Mutating a nanobody against the glycine–tRNA ligase beta subunit

The target is the beta subunit of a gammaproteobacterial glycine–tRNA ligase, or possibly one domain of it. Structures and binding outcomes throughout come from computation, not from experiment.

Target sequence: MLICAQIETGAEANLHAAIAAASSTITPLLATRSYVDVLKHLADLRAPVDAFFEGVMVMVDDTAKRRNRLSLLAQLRRMFLEVADISLLHNVA

Starting nanobody: QVQLVESGGGLVQPGRSLRLSCAASGYDYDYFRMAWYRQAPGKQRELVASIYLFFGPTYADSVKGRFTISRDNGKNTVYLQMNSLKPEDTAVYYCNVENSGYWGQGTQVTVSS

Folding the sequences together gives this model.
């Protein structure tokens, strides 16, 4: 359940929920090296990501909104880069 | 201060190639979807290509197979390689950091005999 005090409804809230759900699903899959399934779940983020960039202005004057929106993008970036780094490390290490 | 500077436009004959560059400064933009737009005289600005994280690039149907968007994260630079140029590609091309409100000044591409 989202706590909406710091997150607006609509595309922003949908992206926040999608990231949280994907993270919960992917964590055990990474532990078992189920990378094809991980990539499938990450690919499912495309629709909420596209909706976010089509409907949400990030660099706004409202500092709390800007910080929250930048935090969502940082979480998304970290999740994708973590998957790439882990895949490389397992192949090398 | 955020700046976006497009370069690489020019006048070329049909069938030739150009490479556009967009240098971004002031922010680390690999968090954002980056895009090229174009606007021909009397027409609305249209998306040409976009690039974000590990998602595959998006292209307008009219440029698929001819244009390639790419990104150099170390230099905070986005490129648009435009091959097999047609007169219909004539436009001002704009670089954009999506949802930031930041646009470049644009670079003119003219494809003419």
């Amino acid at each position: 359940m989202l706590i909406c005090a710091q997150i607006e409804t609509g595309a922003e809230a949908n992206l926040h929920a999608a990231i949280a759900a994907a993270s919960s699903t992917i964590t055990p899959l990474l532990a078992t090296r189920s990378y094809v399934d991980v990539l499938k779940h990450l690919a499912d983020l495309r629709a909420p990501v596209d909706a976010f960039f089509e409907g949400v202005m990030v660099m706004v004057d409202d500092t709390a909104k800007r910080r929250n929106r930048l935090s969502l993008l940082a979480q998304l970036r970290r999740m994708f880069l973590e998957v790439a780094d882990i895949s490389l490390l397992h192949n090398v290490a | 201060q955020v700046q976006l500077v497009e370069s690489g436009g020019g006048l070329v004959q049909p069938g030739r190639s150009l490479r556009l560059s967009c240098a971004a400064s002031g922010y680390d933009y690999d968090y954002f979807r980056m895009a090229w737009y174009r606007q021909a005289p009397g027409k609305q600005r249209e998306l040409v290509a976009s690039i974000y994280l590990f998602f595959g690039p998006t292209y307008a149907d009219s440029v698929k197979g001819r244009f390639t968007i790419s990104r150099d994260n170390g230099k905070n630079t986005v490129y648009l390689q435009m091959n097999s140029l047609k007169p219909e590609d004539t436009a001002v091309y704009y670089c954009n950091v999506e949802n930031s409100g930041y646009w470049g000044q644009g670079t003119q591409v003219t494809v003419s005999s």

Residues are numbered sequentially along each chain, without an antibody numbering scheme. The target's site spans a helical stretch from L42 to G55, a loop from V56 to M59, and a second helical stretch from L70 to L81. It is largely hydrophobic, with charges at R46, D50, E54 and R77. The starting nanobody meets it with all three binding loops, CDR1, CDR2 and CDR3, and serves as the initial working design. Each variant is made from, and compared with, the working design of the moment.

D30F, in CDR1, is expected to leave binding essentially as is. The aspartate lies against target R77 and forms a salt bridge with it, whereas the phenylalanine rests on R77 and reaches target L81. The added hydrophobic contact may offset the lost charge pair. D30 is retained.

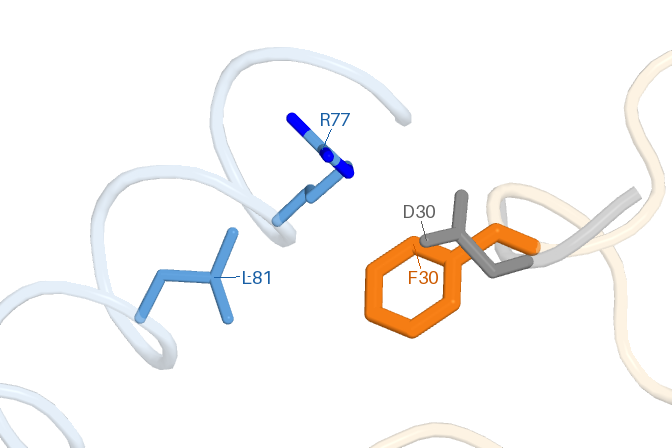
D30F beside target R77 and L81, with the old side chain in gray, the new one in orange and target residues in blue. Each close-up shows one of several predicted models, with close polar atoms joined by dashes; the description keeps to bonds found in a majority of the models.

E98F, in CDR3, gives no appreciable change in predicted binding. The glutamate only grazes target F53, while the new ring sits against target F53, V58 and L73. Among other shifts, binder Y31 loses target A74 and R77, so gains and losses may cancel. The mutation is not kept.

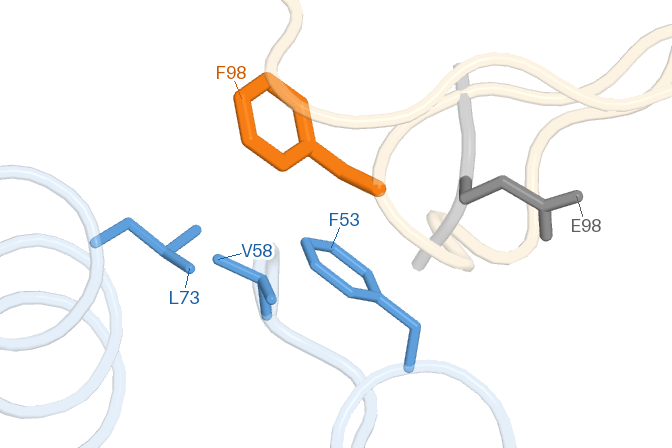
E98F with target F53, V58 and L73.

When R33N is introduced into CDR1, predicted binding is weakened. The arginine pairs with target D50 and lies against target F53. With asparagine, no reliable binding pose emerges, plausibly because a short, neutral side chain has neither the reach nor the charge for this role. R33 stays.

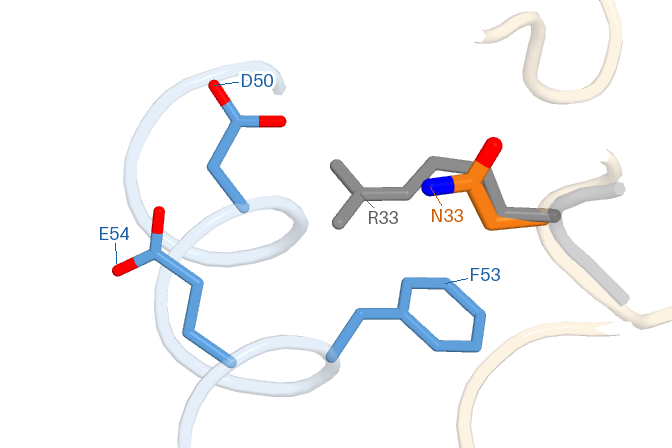
R33N with target D50, F53 and E54.

The binder is changed by N99F in CDR3, and the predicted result is severe impairment. The asparagine hydrogen-bonds to the backbone of target F53 and V56 and nestles against the target loop, while its own backbone pairs with target V58 and M59. A phenyl ring is bulkier and cannot make those side-chain hydrogen bonds, which may explain why the variant has no dependable pose. It is discarded.

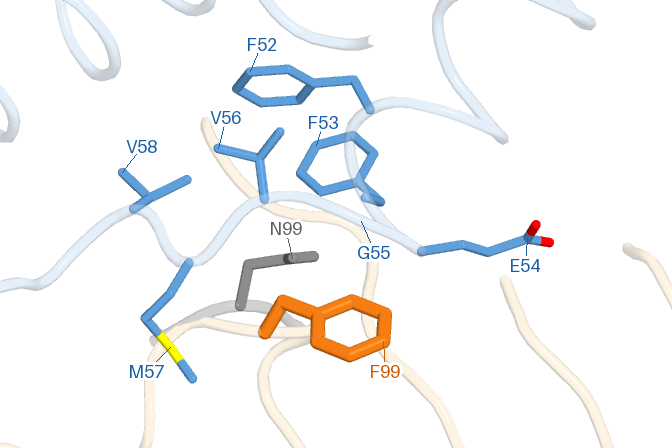
N99F with target residues F52 through V58.

R33I is expected to weaken binding greatly, and it is not adopted. The model cannot place this variant with any certainty. Isoleucine could in principle pack against target F53, but it offers nothing to target D50, so hydrophobicity appears to be no substitute for arginine's length and charge.

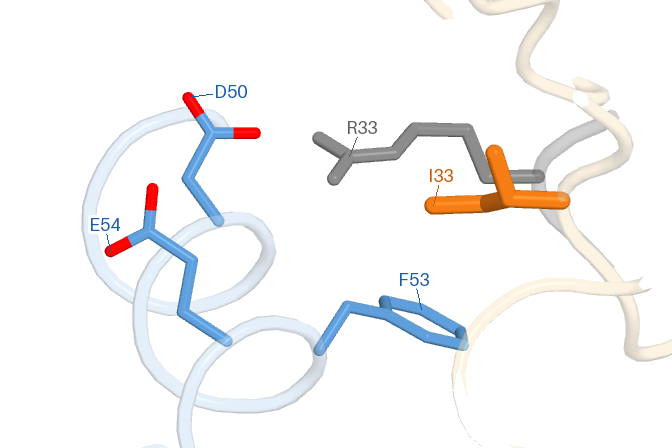
R33I with target D50, F53 and E54.

F54L/N99Y gives a far worse predicted binder, again without a settled pose, and is dropped. Binder F54 in CDR2 had rested on target F80, and N99 had bonded to the target backbone. The mutations are not separated, although the N99F result suggests that a ring at position 99 could be enough to do the damage.

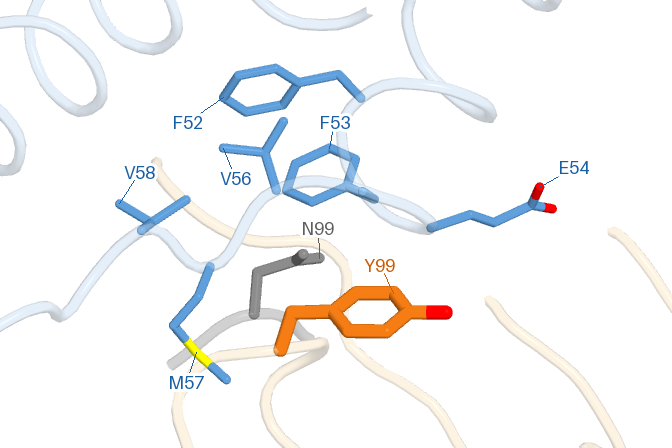
N99Y with target F52, F53, E54, V56, M57 and V58.

With L53E/G56S introduced into CDR2, predicted binding is improved. Binder position 53 trades hydrophobic contact with target L76 and F80 for a salt bridge to target R77. The serine keeps glycine's backbone hydrogen bond to target R46 and adds one from its side chain, and binder F54 now also lies against R77. An acid and a hydroxyl are both natural partners for arginine, but their individual contributions are unknown. This variant becomes the working design.

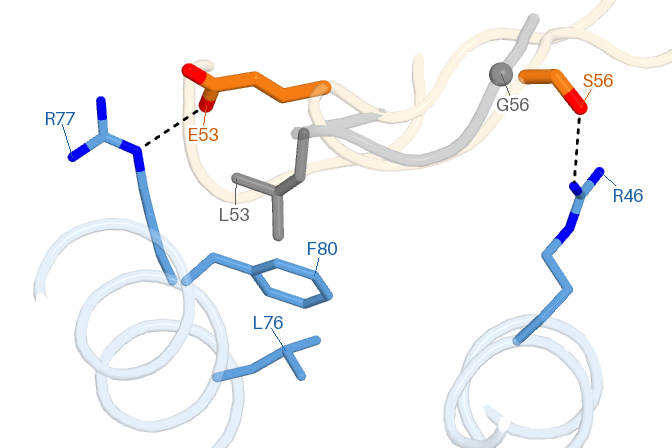
L53E/G56S with target R46, L76, R77 and F80.

The binder is next changed by Y31I/R33H in CDR1, with impairment predicted. The tyrosine covers target L73, A74 and R77, whereas isoleucine makes no lasting contact. Histidine still touches target F53 but loses the salt bridge to D50, and binder F32 leaves target V58, M59 and L70. Either mutation could be responsible, and neither is kept.

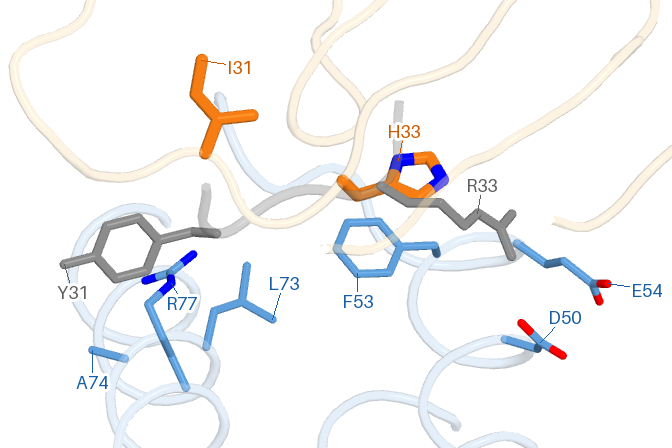
Y31I/R33H with target D50, F53, E54, L73, A74 and R77.

G101E, in CDR3, is expected to improve binding. The glycine only brushes target M57, while the glutamate forms a backbone-to-backbone hydrogen bond with target M59 and lies against V60. Framework residue V2 of the binder also reaches M59, although binder F32 shifts from target V58, M59 and L70 toward L76. The new acid sits near the like charge of target D61, so the benefit may come from backbone placement more than from charge. G101E joins the working design.

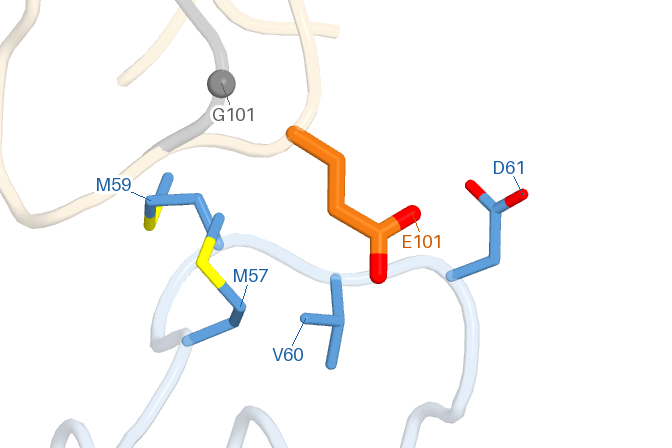
G101E with target M57, M59, V60 and D61.

D30N/P57V gives a worse predicted binder and is not carried forward. By now binder D30 only skims target R77, and asparagine has no persistent contact. In CDR2, proline and valine are equally marginal against target R46. Binder F32 loses target L73 and L76 while other contacts form, but these changes do not clearly explain the outcome or assign it to either mutation.

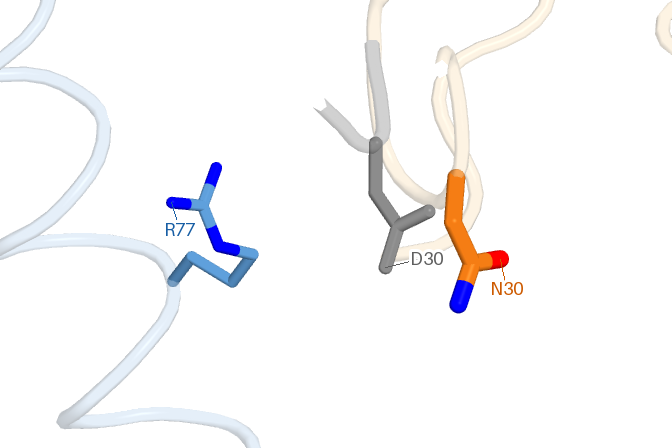
D30N with target R77.

When Y29F is introduced into CDR1, predicted binding is improved. The tyrosine touches target L70, yet the phenylalanine has no steady contact of its own. Binder Y31 regains target L73, A74 and R77, while binder Y52 loses its contacts with target R46 and D50. Removing the hydroxyl may let CDR1 settle differently, an indirect effect that the contacts cannot confirm. Y29F is added to the working design.

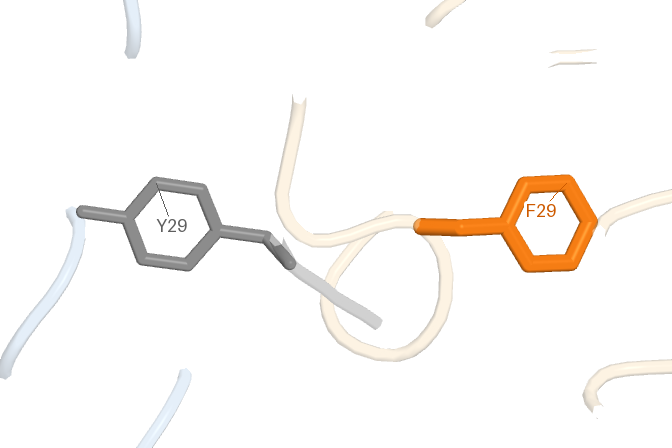
Y29F, with the old binder laid onto the new pose and no target residue near enough to draw.

The binder is changed by Y31N, and no net effect on binding is predicted. Asparagine keeps the tyrosine's contact with target L73 but gives up A74 and R77. The full reach of the ring therefore appears dispensable, though Y31 remains in the working design.

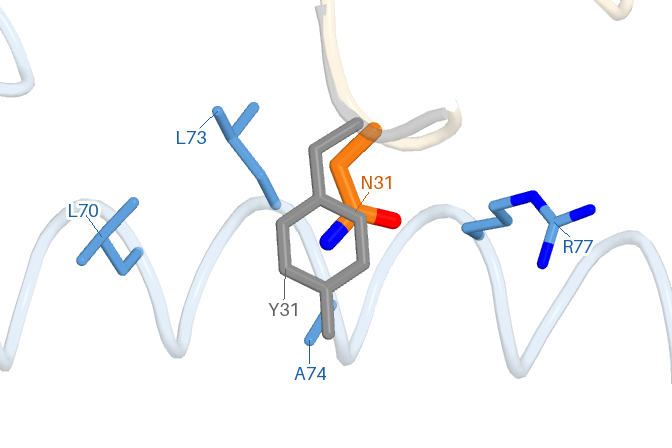
Y31N with target L70, L73, A74 and R77.

F32M, in CDR1, is expected to weaken binding sharply. In the working design, the phenylalanine bridges target V58 and M59 in the loop and L70 and L73 in the helix. Methionine reaches only target L76, and the neighboring binder residues D30 and Y31 lose contacts too. A broad, rigid ring probably fills this hydrophobic patch in a way that a flexible chain cannot. F32 stays.

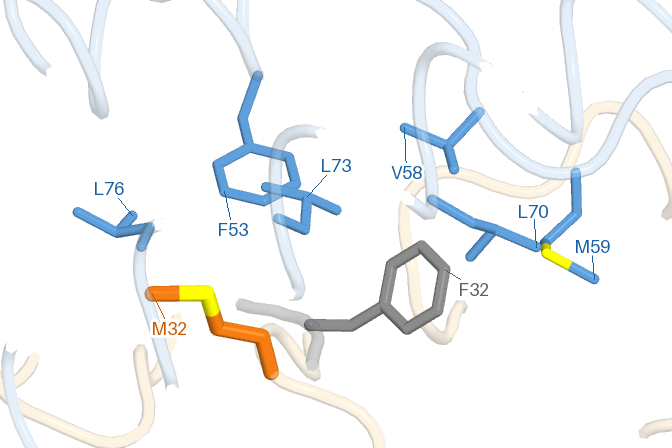
F32M with target F53, V58, M59, L70, L73 and L76.

Y31G gives a worse predicted binder and is set aside. Glycine holds none of the tyrosine's contacts with target L73, A74 and R77, and binder F32 moves from target V58, M59 and L70 to F53 and L76. Since asparagine is tolerated, the position may simply need a side chain that reaches L73, or a backbone less flexible than glycine's.

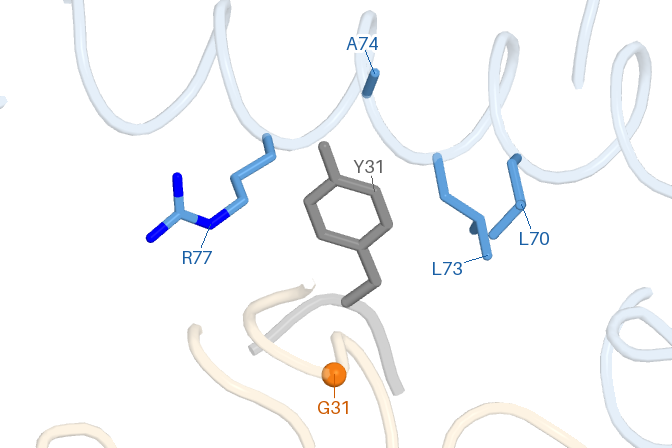
Y31G with target L70, L73, A74 and R77.

With E101P introduced into CDR3, predicted binding is weakened. At this stage the glutamate only grazes target M57, and proline is similarly peripheral to M57 and M59. Binder N99 switches its hydrogen bond from the backbone of target E54 to that of V56. Direct contacts explain little, but proline's rigidity and lack of a backbone NH may disturb the loop. E101 is retained.

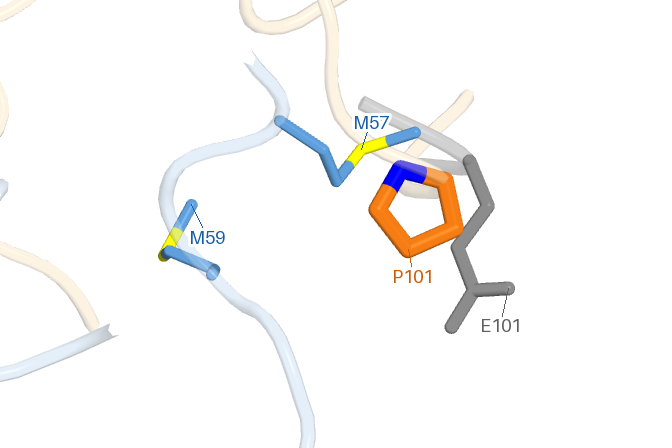
E101P with target M57 and M59.

The binder is changed by E53V/F55E in CDR2, and severe impairment is predicted. No trustworthy pose is found. Valine cannot form the salt bridge to target R77, and glutamate puts a charge where the ring of binder F55 lay among target L45, R46, V49 and F80. Both changes are plausibly costly, but their effects are not separable, and both are discarded.

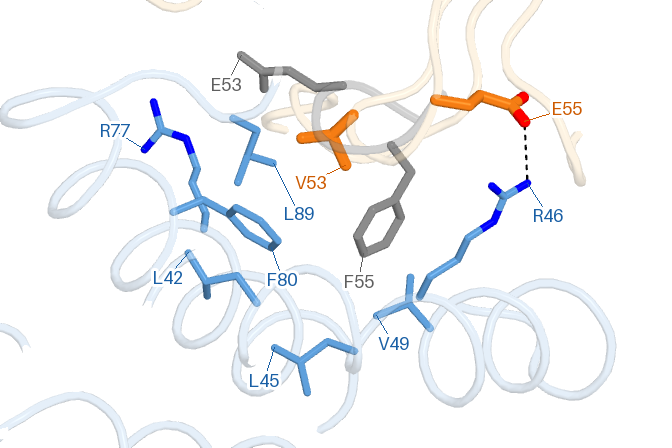
E53V/F55E with target L42, L45, R46, V49, R77, F80 and L89.

F55I/V97Y is expected to weaken binding greatly. Isoleucine keeps target R46, V49 and F80 but no longer reaches L45, and in CDR3 the tyrosine touches target M59 just as valine did. The whole pose shifts, and CDR1 loses contacts with target M59, L73 and R77. Underfilling at position 55 or crowding at 97 could each be the cause. The working design is unchanged.

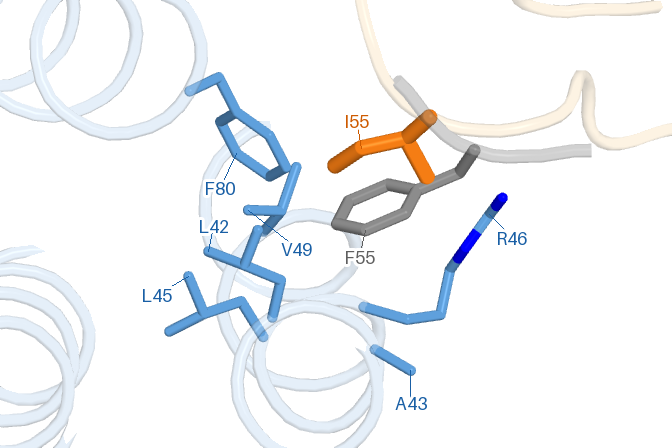
F55I with target L42, A43, L45, R46, V49 and F80.

Y52K, in CDR2, gives a far worse predicted binder, with no credible pose, and is not kept. The tyrosine lies on target V49, F53 and L76. Lysine would remove the ring and bring a charge onto this hydrophobic surface, a likely penalty that nearby target D50 does not appear to offset.

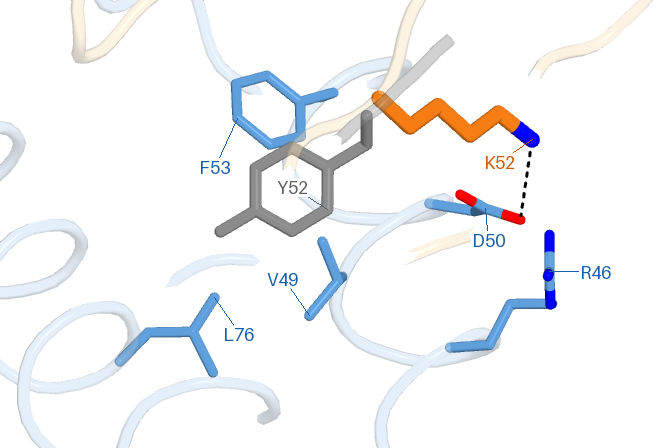
Y52K with target R46, V49, D50, F53 and L76.

The best design overall carries Y29F/L53E/G56S/G101E. It is predicted to bind far better than the starting nanobody, and its interface is modelled with confidence.

Final nanobody: QVQLVESGGGLVQPGRSLRLSCAASGYDFDYFRMAWYRQAPGKQRELVASIYEFFSPTYADSVKGRFTISRDNGKNTVYLQMNSLKPEDTAVYYCNVENSEYWGQGTQVTVSS

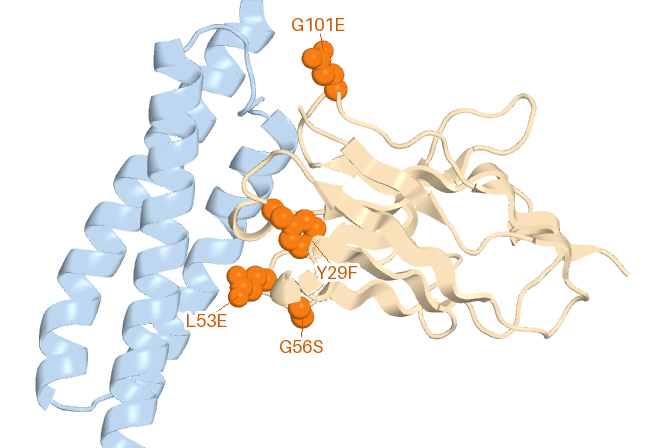
The final complex, with the target in pale blue, the binder in pale orange and the side chains that differ from the start as orange spheres.

The predictions favor a binder that covers the target's hydrophobic surface with aromatic rings. Binder F32 spans target V58, M59, L70 and L73, and binder Y52 covers target V49, F53 and L76. Binder F55 lies among target L45, R46, V49 and F80, although it is only ever replaced alongside another mutation.

Around these rings, the predictions favor well-matched polar partners. Binder R33 supplies a long, positive side chain for target D50 and, in the final design, E54. A small amide at binder position 99 hydrogen-bonds to the target backbone. An acid at binder position 53 for target R77 and a hydroxyl at 56 for target R46 are supported as a pair. At the binder's periphery, F29 and E101 are favored, probably through effects on loop shape, while positions 30, 31 and 98 each tolerate a quite different side chain.

In the binder, the predictions argue against shorter or neutral residues at 33, rings at 99, methionine at 32, lysine at 52, glycine at 31 and proline at 101. Extra hydrophobic contact alone, as at positions 30 and 98, brings no predicted gain.